# Fitting a helical minibinder to an XdhC family protein

The surface covered by the binder combines a largely nonpolar stretch of helices and loops with more polar ground along the target's strands and N-terminal helix. The target is an XdhC family protein from an unclassified Streptomyces, possibly a single domain of it, and the binder is a 66-residue miniprotein that meets it with two helices.

Target sequence: MRELSKTAQRWAAQRRTAEAVLARPVTERGFGPRHPGDAILIDAAGTCHGTLYLGAFDRQLAEEAVSLAPGHTARVCAVAVHDDGVKEAGLTCGGQAEILLQPLPIMLSHEPDVDIPTLHAALTSGIPYVGALGSRRTQERRAAGLVEAGLDEAHLGRIHGPIGLDIGARTPAETAMAICAEVLAALVR

Starting binder: QGFRSPKLRLYVNNFLLILDYAFFELVKYFEEIAEEEGGEEAERIIDFVEEIYEYIDRRFIRYAFQ

Predicted starting complex, target first:
Amino acid sequence: MRELSKTAQRWAAQRRTAEAVLARPVTERGFGPRHPGDAILIDAAGTCHGTLYLGAFDRQLAEEAVSLAPGHTARVCAVAVHDDGVKEAGLTCGGQAEILLQPLPIMLSHEPDVDIPTLHAALTSGIPYVGALGSRRTQERRAAGLVEAGLDEAHLGRIHGPIGLDIGARTPAETAMAICAEVLAALVR
Amino acid sequence: QGFRSPKLRLYVNNFLLILDYAFFELVKYFEEIAEEEGGEEAERIIDFVEEIYEYIDRRFIRYAFQ
């Protein structure tokens, strides 16, 4: 995860993420619990960044990722290693997983034409937490736009905007702590 | 069938990226402490932060799935 976060941050600074594909396990059996939630970023050239199952499926996942239409279609890819392939894959035991391949049109701007429809969809879903980047001024504009788009005003209170607990955070790490704590509190409720 | 909208997927993808950046900053902070002061405690905190991140990530990834 740390190497993937470093890569994603670097790509955001270089604006390279427009054609990237995020690969994450959705289900798994047999590989062991030490790597649940590992992921890779696959660039437009098919190069994998990060670690997922020690790289055992990188070639397969890159081939699937290159075939995706940019920006629109997620795909679930089944991967497996049987006992007779374990040593070649560099694994200690066989297993199977379903890998979500998600194209990443990374939205680093606060565009109302994108933000309002996406927040409306999140707020009207069963998702347990809805947080939003941006200043308090941006959140006021979003609230007005969501009401104009037909959101029930009772649901506006579900938005955590600006994202993260208001703890007077002054550093990026303190801000990150505030975000993680706010999300965790919503999940244990 | 089709109960998840493309806009919900877009939200979830952006949210998971925000979590990735938050996780990166937390781990970086404790890595710097471990390098300067030496500490099994800082490394243990990093492991805990990673566990919390994986817990949160698993709860949201299904909303990106079609």
């Amino acid at each position: 995860m740390r190497e993937l976060s470093k890569t994603a941050q670097r790509w955001a600074a270089q604006r390279r993420t427009a054609e990237a594909v995020l690969a994450r396990p959705v289900t798994e059996r047999g590989f062991g619990p030490r790597h649940p939630g590992d992921a890779i970023l696959i660039d437009a050239a098919g190069t994998c960044h990060g670690t997922l199952y020690l790289g055992a499926f990188d070639r397969q996942l890159a081939e699937e990722a290159v075939s995706l239409a940019p920006g629109h279609t997620a795909r679930v890819c089944a991967v497996a290693v049987h006992d007779d392939g374990v040593k070649e894959a560099g694994l200690t035991c066989g297993g199977q997983a379903e890998i979500l391949l998600q194209p990443l049109p990374i939205m680093l701007s606060h565009e109302p034409d994108v933000d309002i429809p996406t927040l409306h969809a999140a707020l009207t879903s069963g998702i347990p937490y809805v947080g939003a980047l941006g200043s308090r001024r941006t959140q006021e504009r979003r609230a007005a736009g969501l009401v104009e788009a037909g959101l029930d005003e009772a649901h506006l209170g579900r938005i955590h905007g600006p994202i993260g607990l208001d703890i007077g955070a002054r550093t990026p790490a303190e801000t990150a702590m505030a975000i993680c704590a706010e999300v965790l509190a919503a999940l244990v409720r | 069938q089709g109960f998840r909208s493309p806009k919900l997927r877009l939200y979830v993808n952006n949210f998971l990226l925000i979590l990735d950046y938050a996780f990166f900053e937390l781990v970086k902070y404790f890595e710097e402490i471990a390098e300067e002061e030496g500490g099994e405690e800082a490394e243990r905190i990093i492991d805990f932060v990673e566990e919390i991140y994986e817990y949160i990530d698993r709860r949201f990834i299904r909303y990106a799935f079609q």

All structures were computer models, and all effects on binding were predicted from them rather than measured. Each trial applied swaps to the working design, the best binder so far, and was compared with it.

## 1. K7L/L17S

The calculation favored K7L/L17S, which became the working design. On the binder's first helix, Leu7 kept lysine's contact with target Pro117 and added Ala121, a nonpolar pair suited to leucine. Ser17 traded leucine's contact with target Ile106 for a backbone hydrogen bond to Gln102. The binder also shifted, and its Arg9 paired with target Glu98, so neither swap could take sole credit.

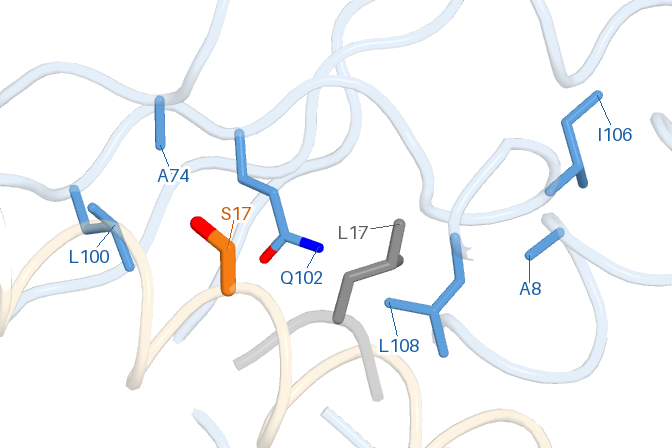
L17S near target Leu100, Gln102 and Ile106, with the old side chain gray, the new one orange and target residues blue. In every panel, a dashed line is a polar contact in that particular model; the description keeps to bonds found in a majority of the models.

## 2. I18M/Y55N

I18M/Y55N was predicted to bind far worse. Binder Ile18 had nestled among target Leu133, Ile163 and Ile179, whereas methionine retained only Ile163. On the second helix, Asn55 lost tyrosine's hold on target Leu184 and Leu187. Reduced hydrophobic burial at both sites was a plausible cause.

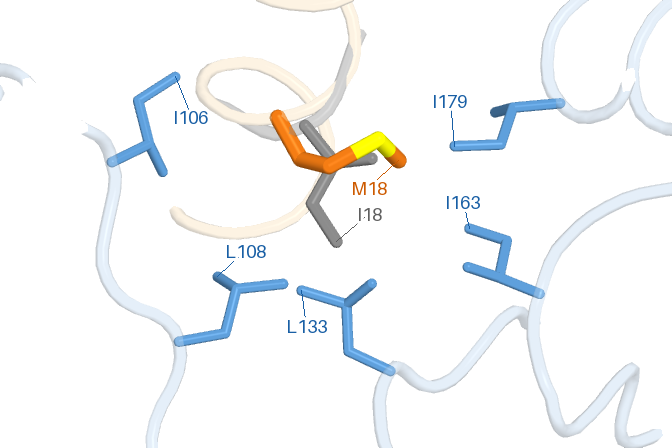
I18M beside target Leu133, Ile163 and Ile179.

## 3. L16Y/I46V/F65Y

L16Y/I46V/F65Y was predicted to be tolerated, with little change, and was not retained. Binder Tyr16 rested against target Arg24 and Val26, which leucine had only grazed, while Val46 preserved the contact with target Arg2. Binder Tyr65 moved from target Val26 toward Glu28 and Arg29, keeping Thr27.

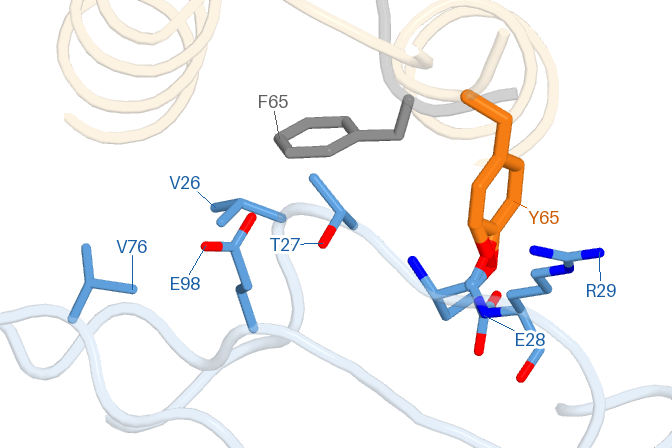
F65Y with target Val26, Thr27, Glu28 and Arg29.

## 4. L16I/F24N

The calculation strongly disfavored L16I/F24N. Binder Phe24 had filled a niche lined by target Met1, Ser5, Ala8, Leu22 and Leu104, but the small, polar asparagine reached only Ala13. Binder Ile16, like leucine, made only glancing contact. The binder shifted and lost salt bridges to target Arg24 and Glu98, suggesting that the ring had helped seat it.

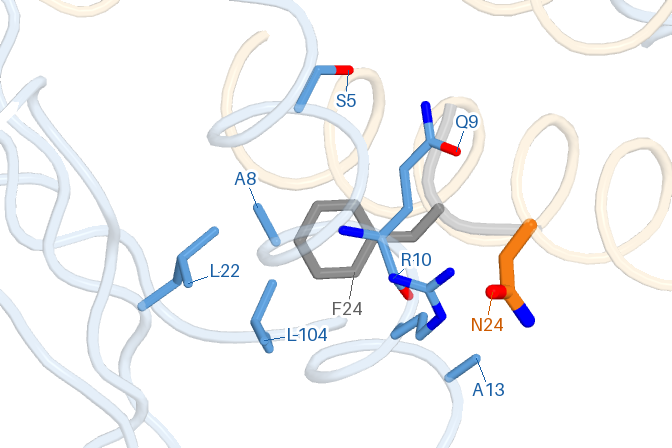
F24N among target Ser5, Ala8, Ala13, Leu22 and Leu104.

## 5. F24A/D47N

F24A/D47N was predicted to bind worse. Binder Ala24 vacated the same niche, making just a backbone hydrogen bond to target Gln9, and neutral Asn47 lost aspartate's salt bridge to target Arg2. The binder shifted again, consistent with an anchoring role for Phe24, although the lost charge may have contributed.

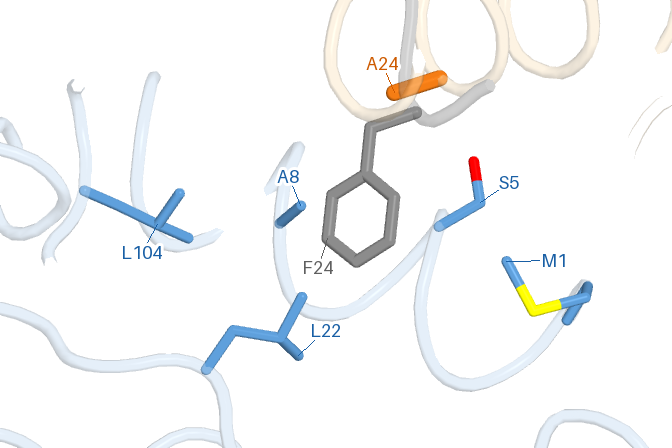
F24A with target Met1, Ser5, Ala8, Leu22 and Leu104.

## 6. D20P/E25P/Y63Q

D20P/E25P/Y63Q was predicted to be severely damaging, and no reliable bound arrangement emerged. Binder Asp20 had formed a salt bridge with target Arg24, Glu25 had touched Pro172, and Tyr63 had covered Ile127 and Pro128. Proline lacks the amide hydrogen needed for helical hydrogen bonding, so the prolines probably disrupted the first helix.

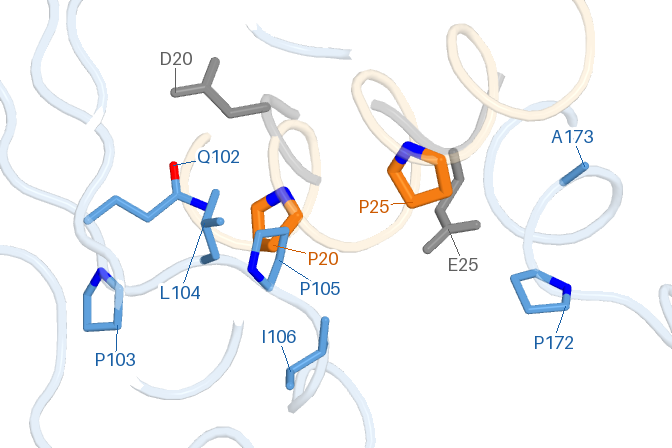
D20P/E25P laid onto the working design's pose, near target Gln102, Pro105, Ile106 and Pro172.

## 7. Y21N/F65W

The calculation was essentially indifferent to Y21N/F65W, and the working design stood. Binder Asn21 touched target Ile106 in place of tyrosine's partner, Leu108. Binder Trp65 stayed against target Val26 and Thr27 and added a hydrogen bond to Glu98. Either both swaps were mild or their effects canceled.

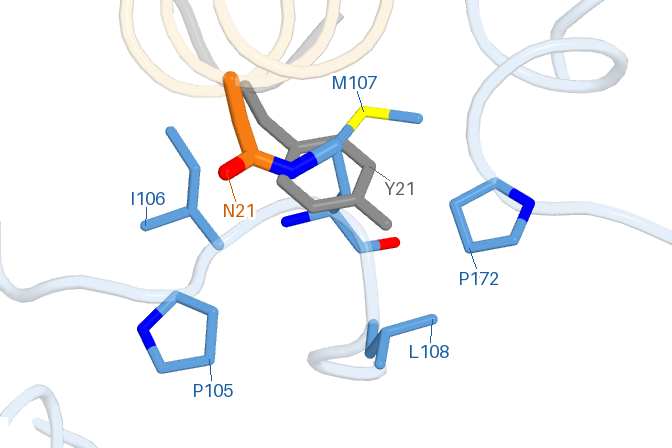
Y21N beside the target loop from Pro105 to Leu108.

## 8. Y21Q/E50R/I56V

Y21Q/E50R/I56V was disfavored by the calculation. Binder Gln21 kept target Leu108 and hydrogen-bonded to the Ile106 backbone, while the smaller Val56 still met Val183 and Leu187. Reversing the charge at binder position 50 exchanged target Arg2 for Ser5 and Gln9, perhaps through repulsion. Binder Phe23 also left target Met1 and Arg2, which may have outweighed the new contacts.

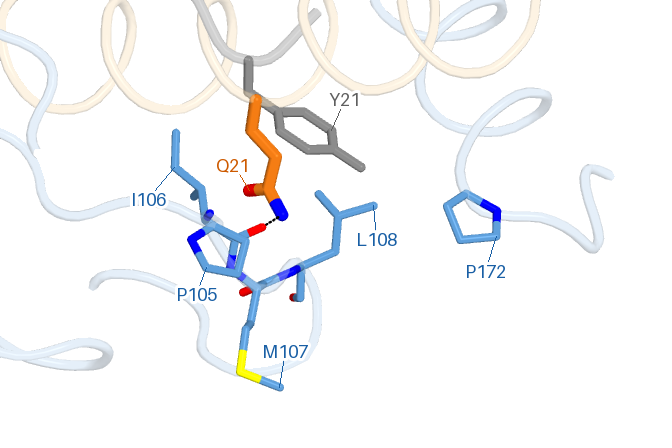
Y21Q with target Ile106, Met107 and Leu108.

## 9. S17T/E25Q

S17T/E25Q was predicted to bind much worse. Binder Thr17 lost the backbone hydrogen bond to target Gln102 and merely brushed Leu104 and Pro105, whereas Gln25 remained against Pro172. The binder shifted, drawing its Ile18 away from target Ile179. Threonine's branched side chain may have fitted poorly, though it was not tested alone.

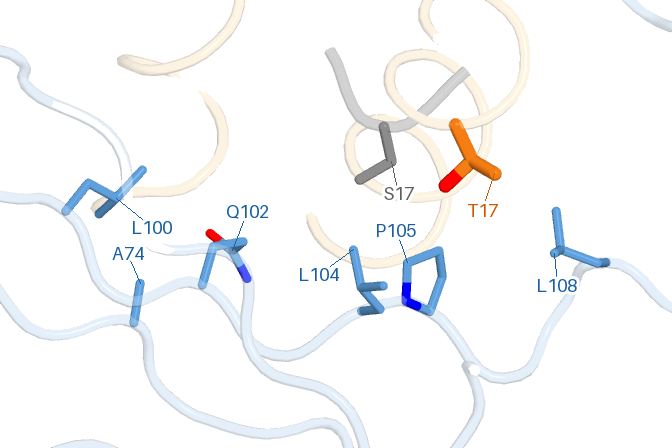
S17T near target Gln102, Leu104 and Pro105.

## 10. Y21F/F23L

The calculation disfavored Y21F/F23L. Without tyrosine's hydroxyl, binder Phe21 had no lasting partner, having left target Leu108. Binder Leu23 kept target Met1 but lost Arg2, perhaps because an aromatic face accommodates arginine better than an aliphatic chain does.

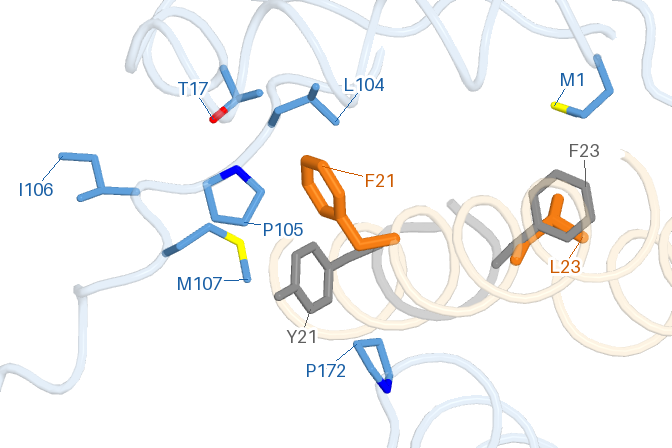
Y21F/F23L near target Met1, Pro105 and Ile106.

## 11. L16Q/E31L/I56E

L16Q/E31L/I56E was predicted to be highly damaging, and the binder could not be placed with confidence. Leu31 removed the carboxylate that had paired with target Arg2, and Glu56 introduced a charge where isoleucine had met target Val183 and Leu187. Gln16 replaced a leucine only loosely engaged with the target. The separate effects could not be resolved.

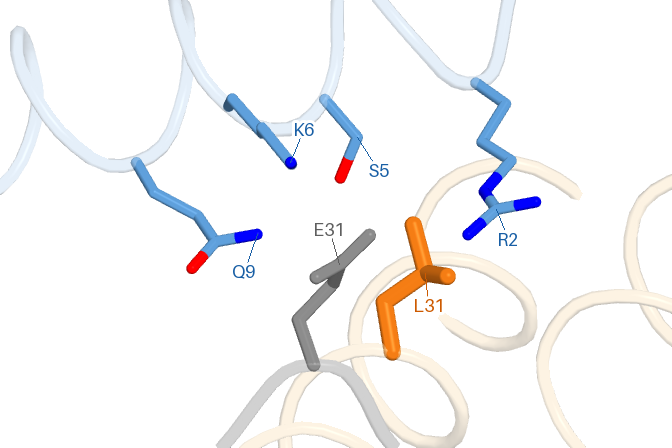
E31L laid onto the working design's pose, beside target Arg2 and Lys6.

## 12. E25Q/E43D/I56E

E25Q/E43D/I56E was predicted to bind worse. Binder Gln25 still touched target Pro172, but the shorter Asp43 lost glutamate's salt bridge to Arg2. Binder Glu56 lay against target Val183, Leu184 and Leu187 and hydrogen-bonded to the Leu184 backbone. That bond may not have repaid the cost of stripping water from a carboxylate on a hydrophobic surface.

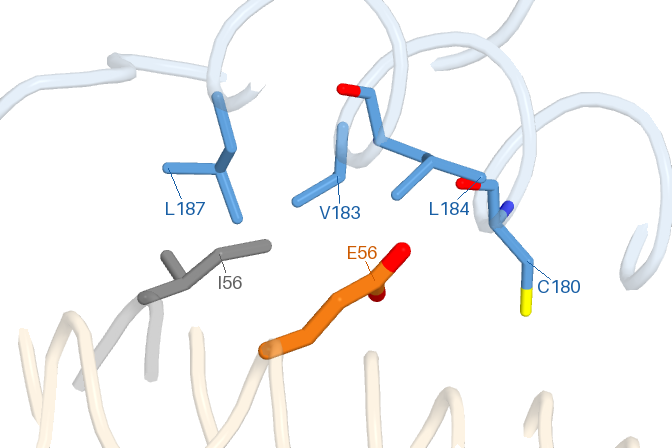
I56E against target Val183, Leu184 and Leu187.

## 13. L16Q/I56V

The calculation heavily disfavored L16Q/I56V. Binder Gln16 gained a hydrogen bond to target Arg24, and Val56 kept isoleucine's partners, Val183 and Leu187, so the local contacts did not explain the drop. As in trial 8, which also included I56V, binder Phe23 withdrew from target Met1 and Arg2, hinting at an indirect effect.

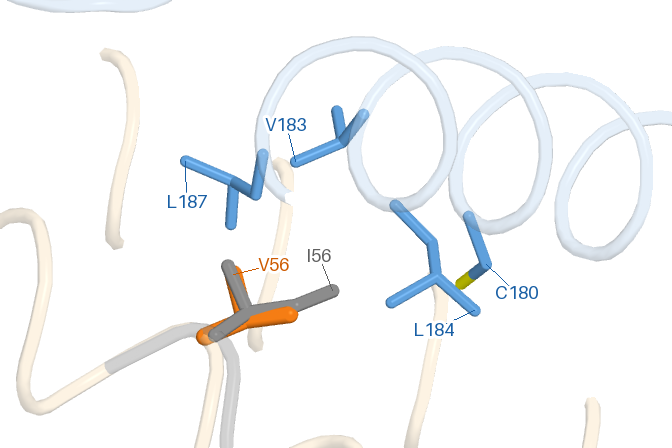
I56V with target Cys180, Val183, Leu184 and Leu187.

## 14. L10I/F23Y/E25Q

L10I/F23Y/E25Q was predicted to bind better and became the working design. Binder Ile10 kept leucine's contact with target Thr118. Tyr23 stayed against target Met1 and Arg2 and added a hydrogen bond to the Arg2 backbone, while Gln25 kept Pro172 and bonded to the Ile106 backbone.

Adding polar bonds while preserving packing probably helped. However, E25Q had lacked this bond in the disfavored variants of trials 9 and 12, so any benefit from it seemed to depend on context.

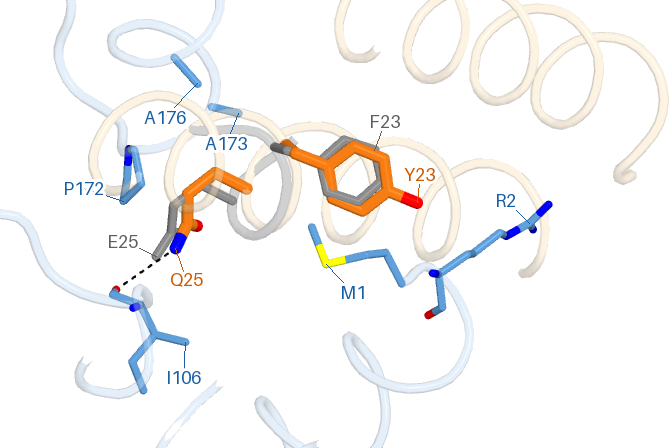
E25Q/F23Y with target Met1, Arg2, Ile106 and Pro172.

## 15. F15M/F65W

F15M/F65W was predicted to bind about equally well and was not carried forward. Binder Met15 kept target Tyr129 and exchanged Val183 for Ile163, one hydrophobic neighbor for another. Binder Trp65 covered target Val26, Thr27 and Val76 just as phenylalanine had, suggesting room for different rings.

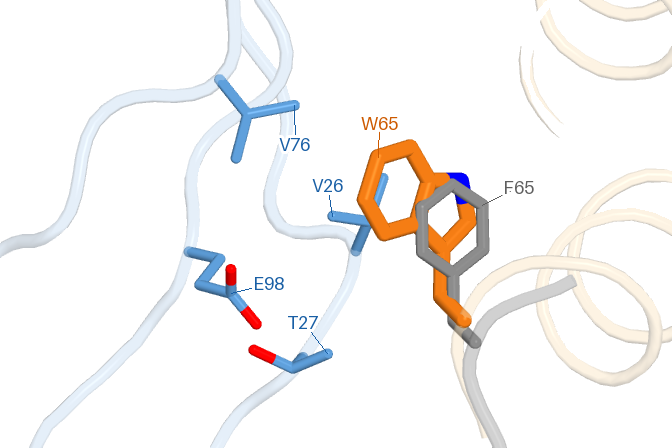
F65W beside target Val26, Thr27, Val76 and Glu98.

## 16. Y21I/Y23L

Y21I/Y23L was predicted to be very damaging. Binder Tyr21 had stretched along the target loop from Pro105 to Leu108, but isoleucine touched only Leu104 and Ile106. Binder Leu23 lost both target Met1 and Arg2, including the backbone hydrogen bond. Together with trial 10, this suggested a preference for a ring at position 23, although position 21 changed both times.

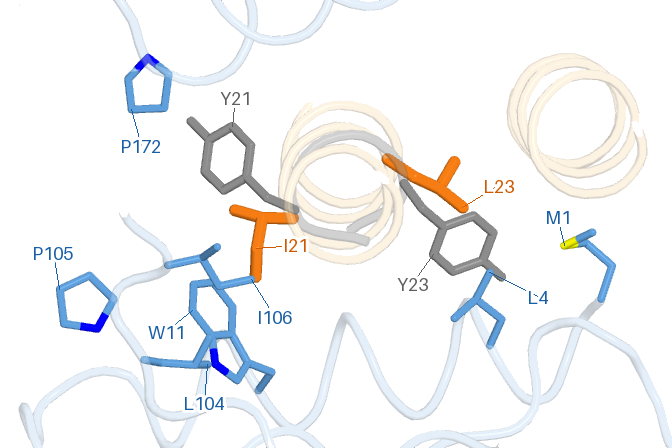
Y21I/Y23L near target Met1, Leu104, Pro105 and Ile106.

## 17. L7F/R9K/L26V

L7F/R9K/L26V was disfavored by the calculation. Binder Phe7 kept target Pro117 but traded Ala121 for Thr118. Lys9 preserved the salt bridge to target Glu98, and Val26 still met Ala176 and Met177. These modest changes offered no clear explanation, though valine's lower helix propensity may have mattered.

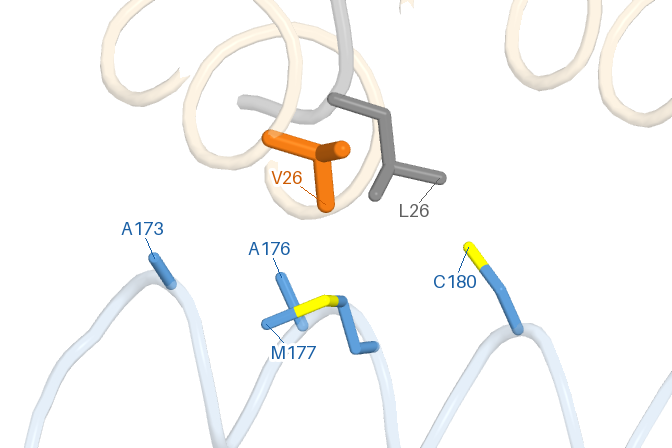
L26V with target Ala173, Ala176, Met177 and Cys180.

## What the target wants from a binder

The best design came from trial 14. It carried K7L, L10I, L17S, F23Y and E25Q and was predicted to bind far better than the starting binder.

Final binder: QGFRSPLLRIYVNNFLSILDYAYFQLVKYFEEIAEEEGGEEAERIIDFVEEIYEYIDRRFIRYAFQ

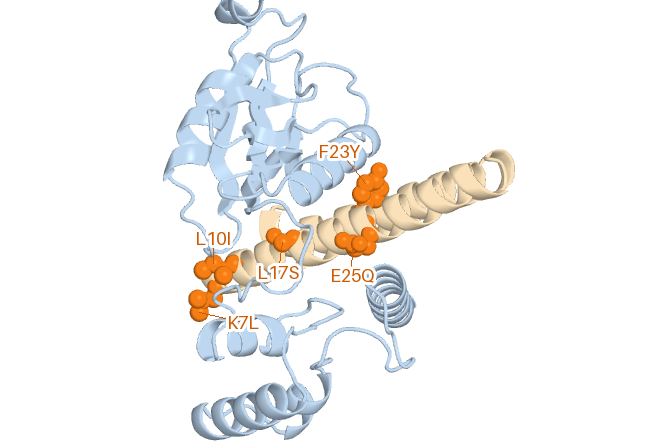
The final complex, with the target pale blue, the binder pale orange and side chains that differ from the start shown as orange spheres.

Because swaps always came in groups, preferences at single positions remain inferences. The predictions favored a hydrophobic framework: binder Ile18 against target Leu133, Ile163 and Ile179, Phe24 beside the target's N-terminal helix, Tyr55 and Ile56 over target Val183 to Leu187, and Leu7 near target Pro117 and Ala121. Binder Tyr11 and Phe60 also made broad contacts but were never varied.

Around that framework, the calculation favored a design with small, polar Ser17 at target Gln102, and with Tyr23 and Gln25 bonding to the target backbone. Acidic binder residues paired with target Arg2 and Arg24, while binder position 65 tolerated different aromatic rings. The predictions argued against prolines within the first helix, removing the rings at binder positions 23 and 24, placing polar or charged groups at 55 and 56, and giving up the carboxylates near target Arg2.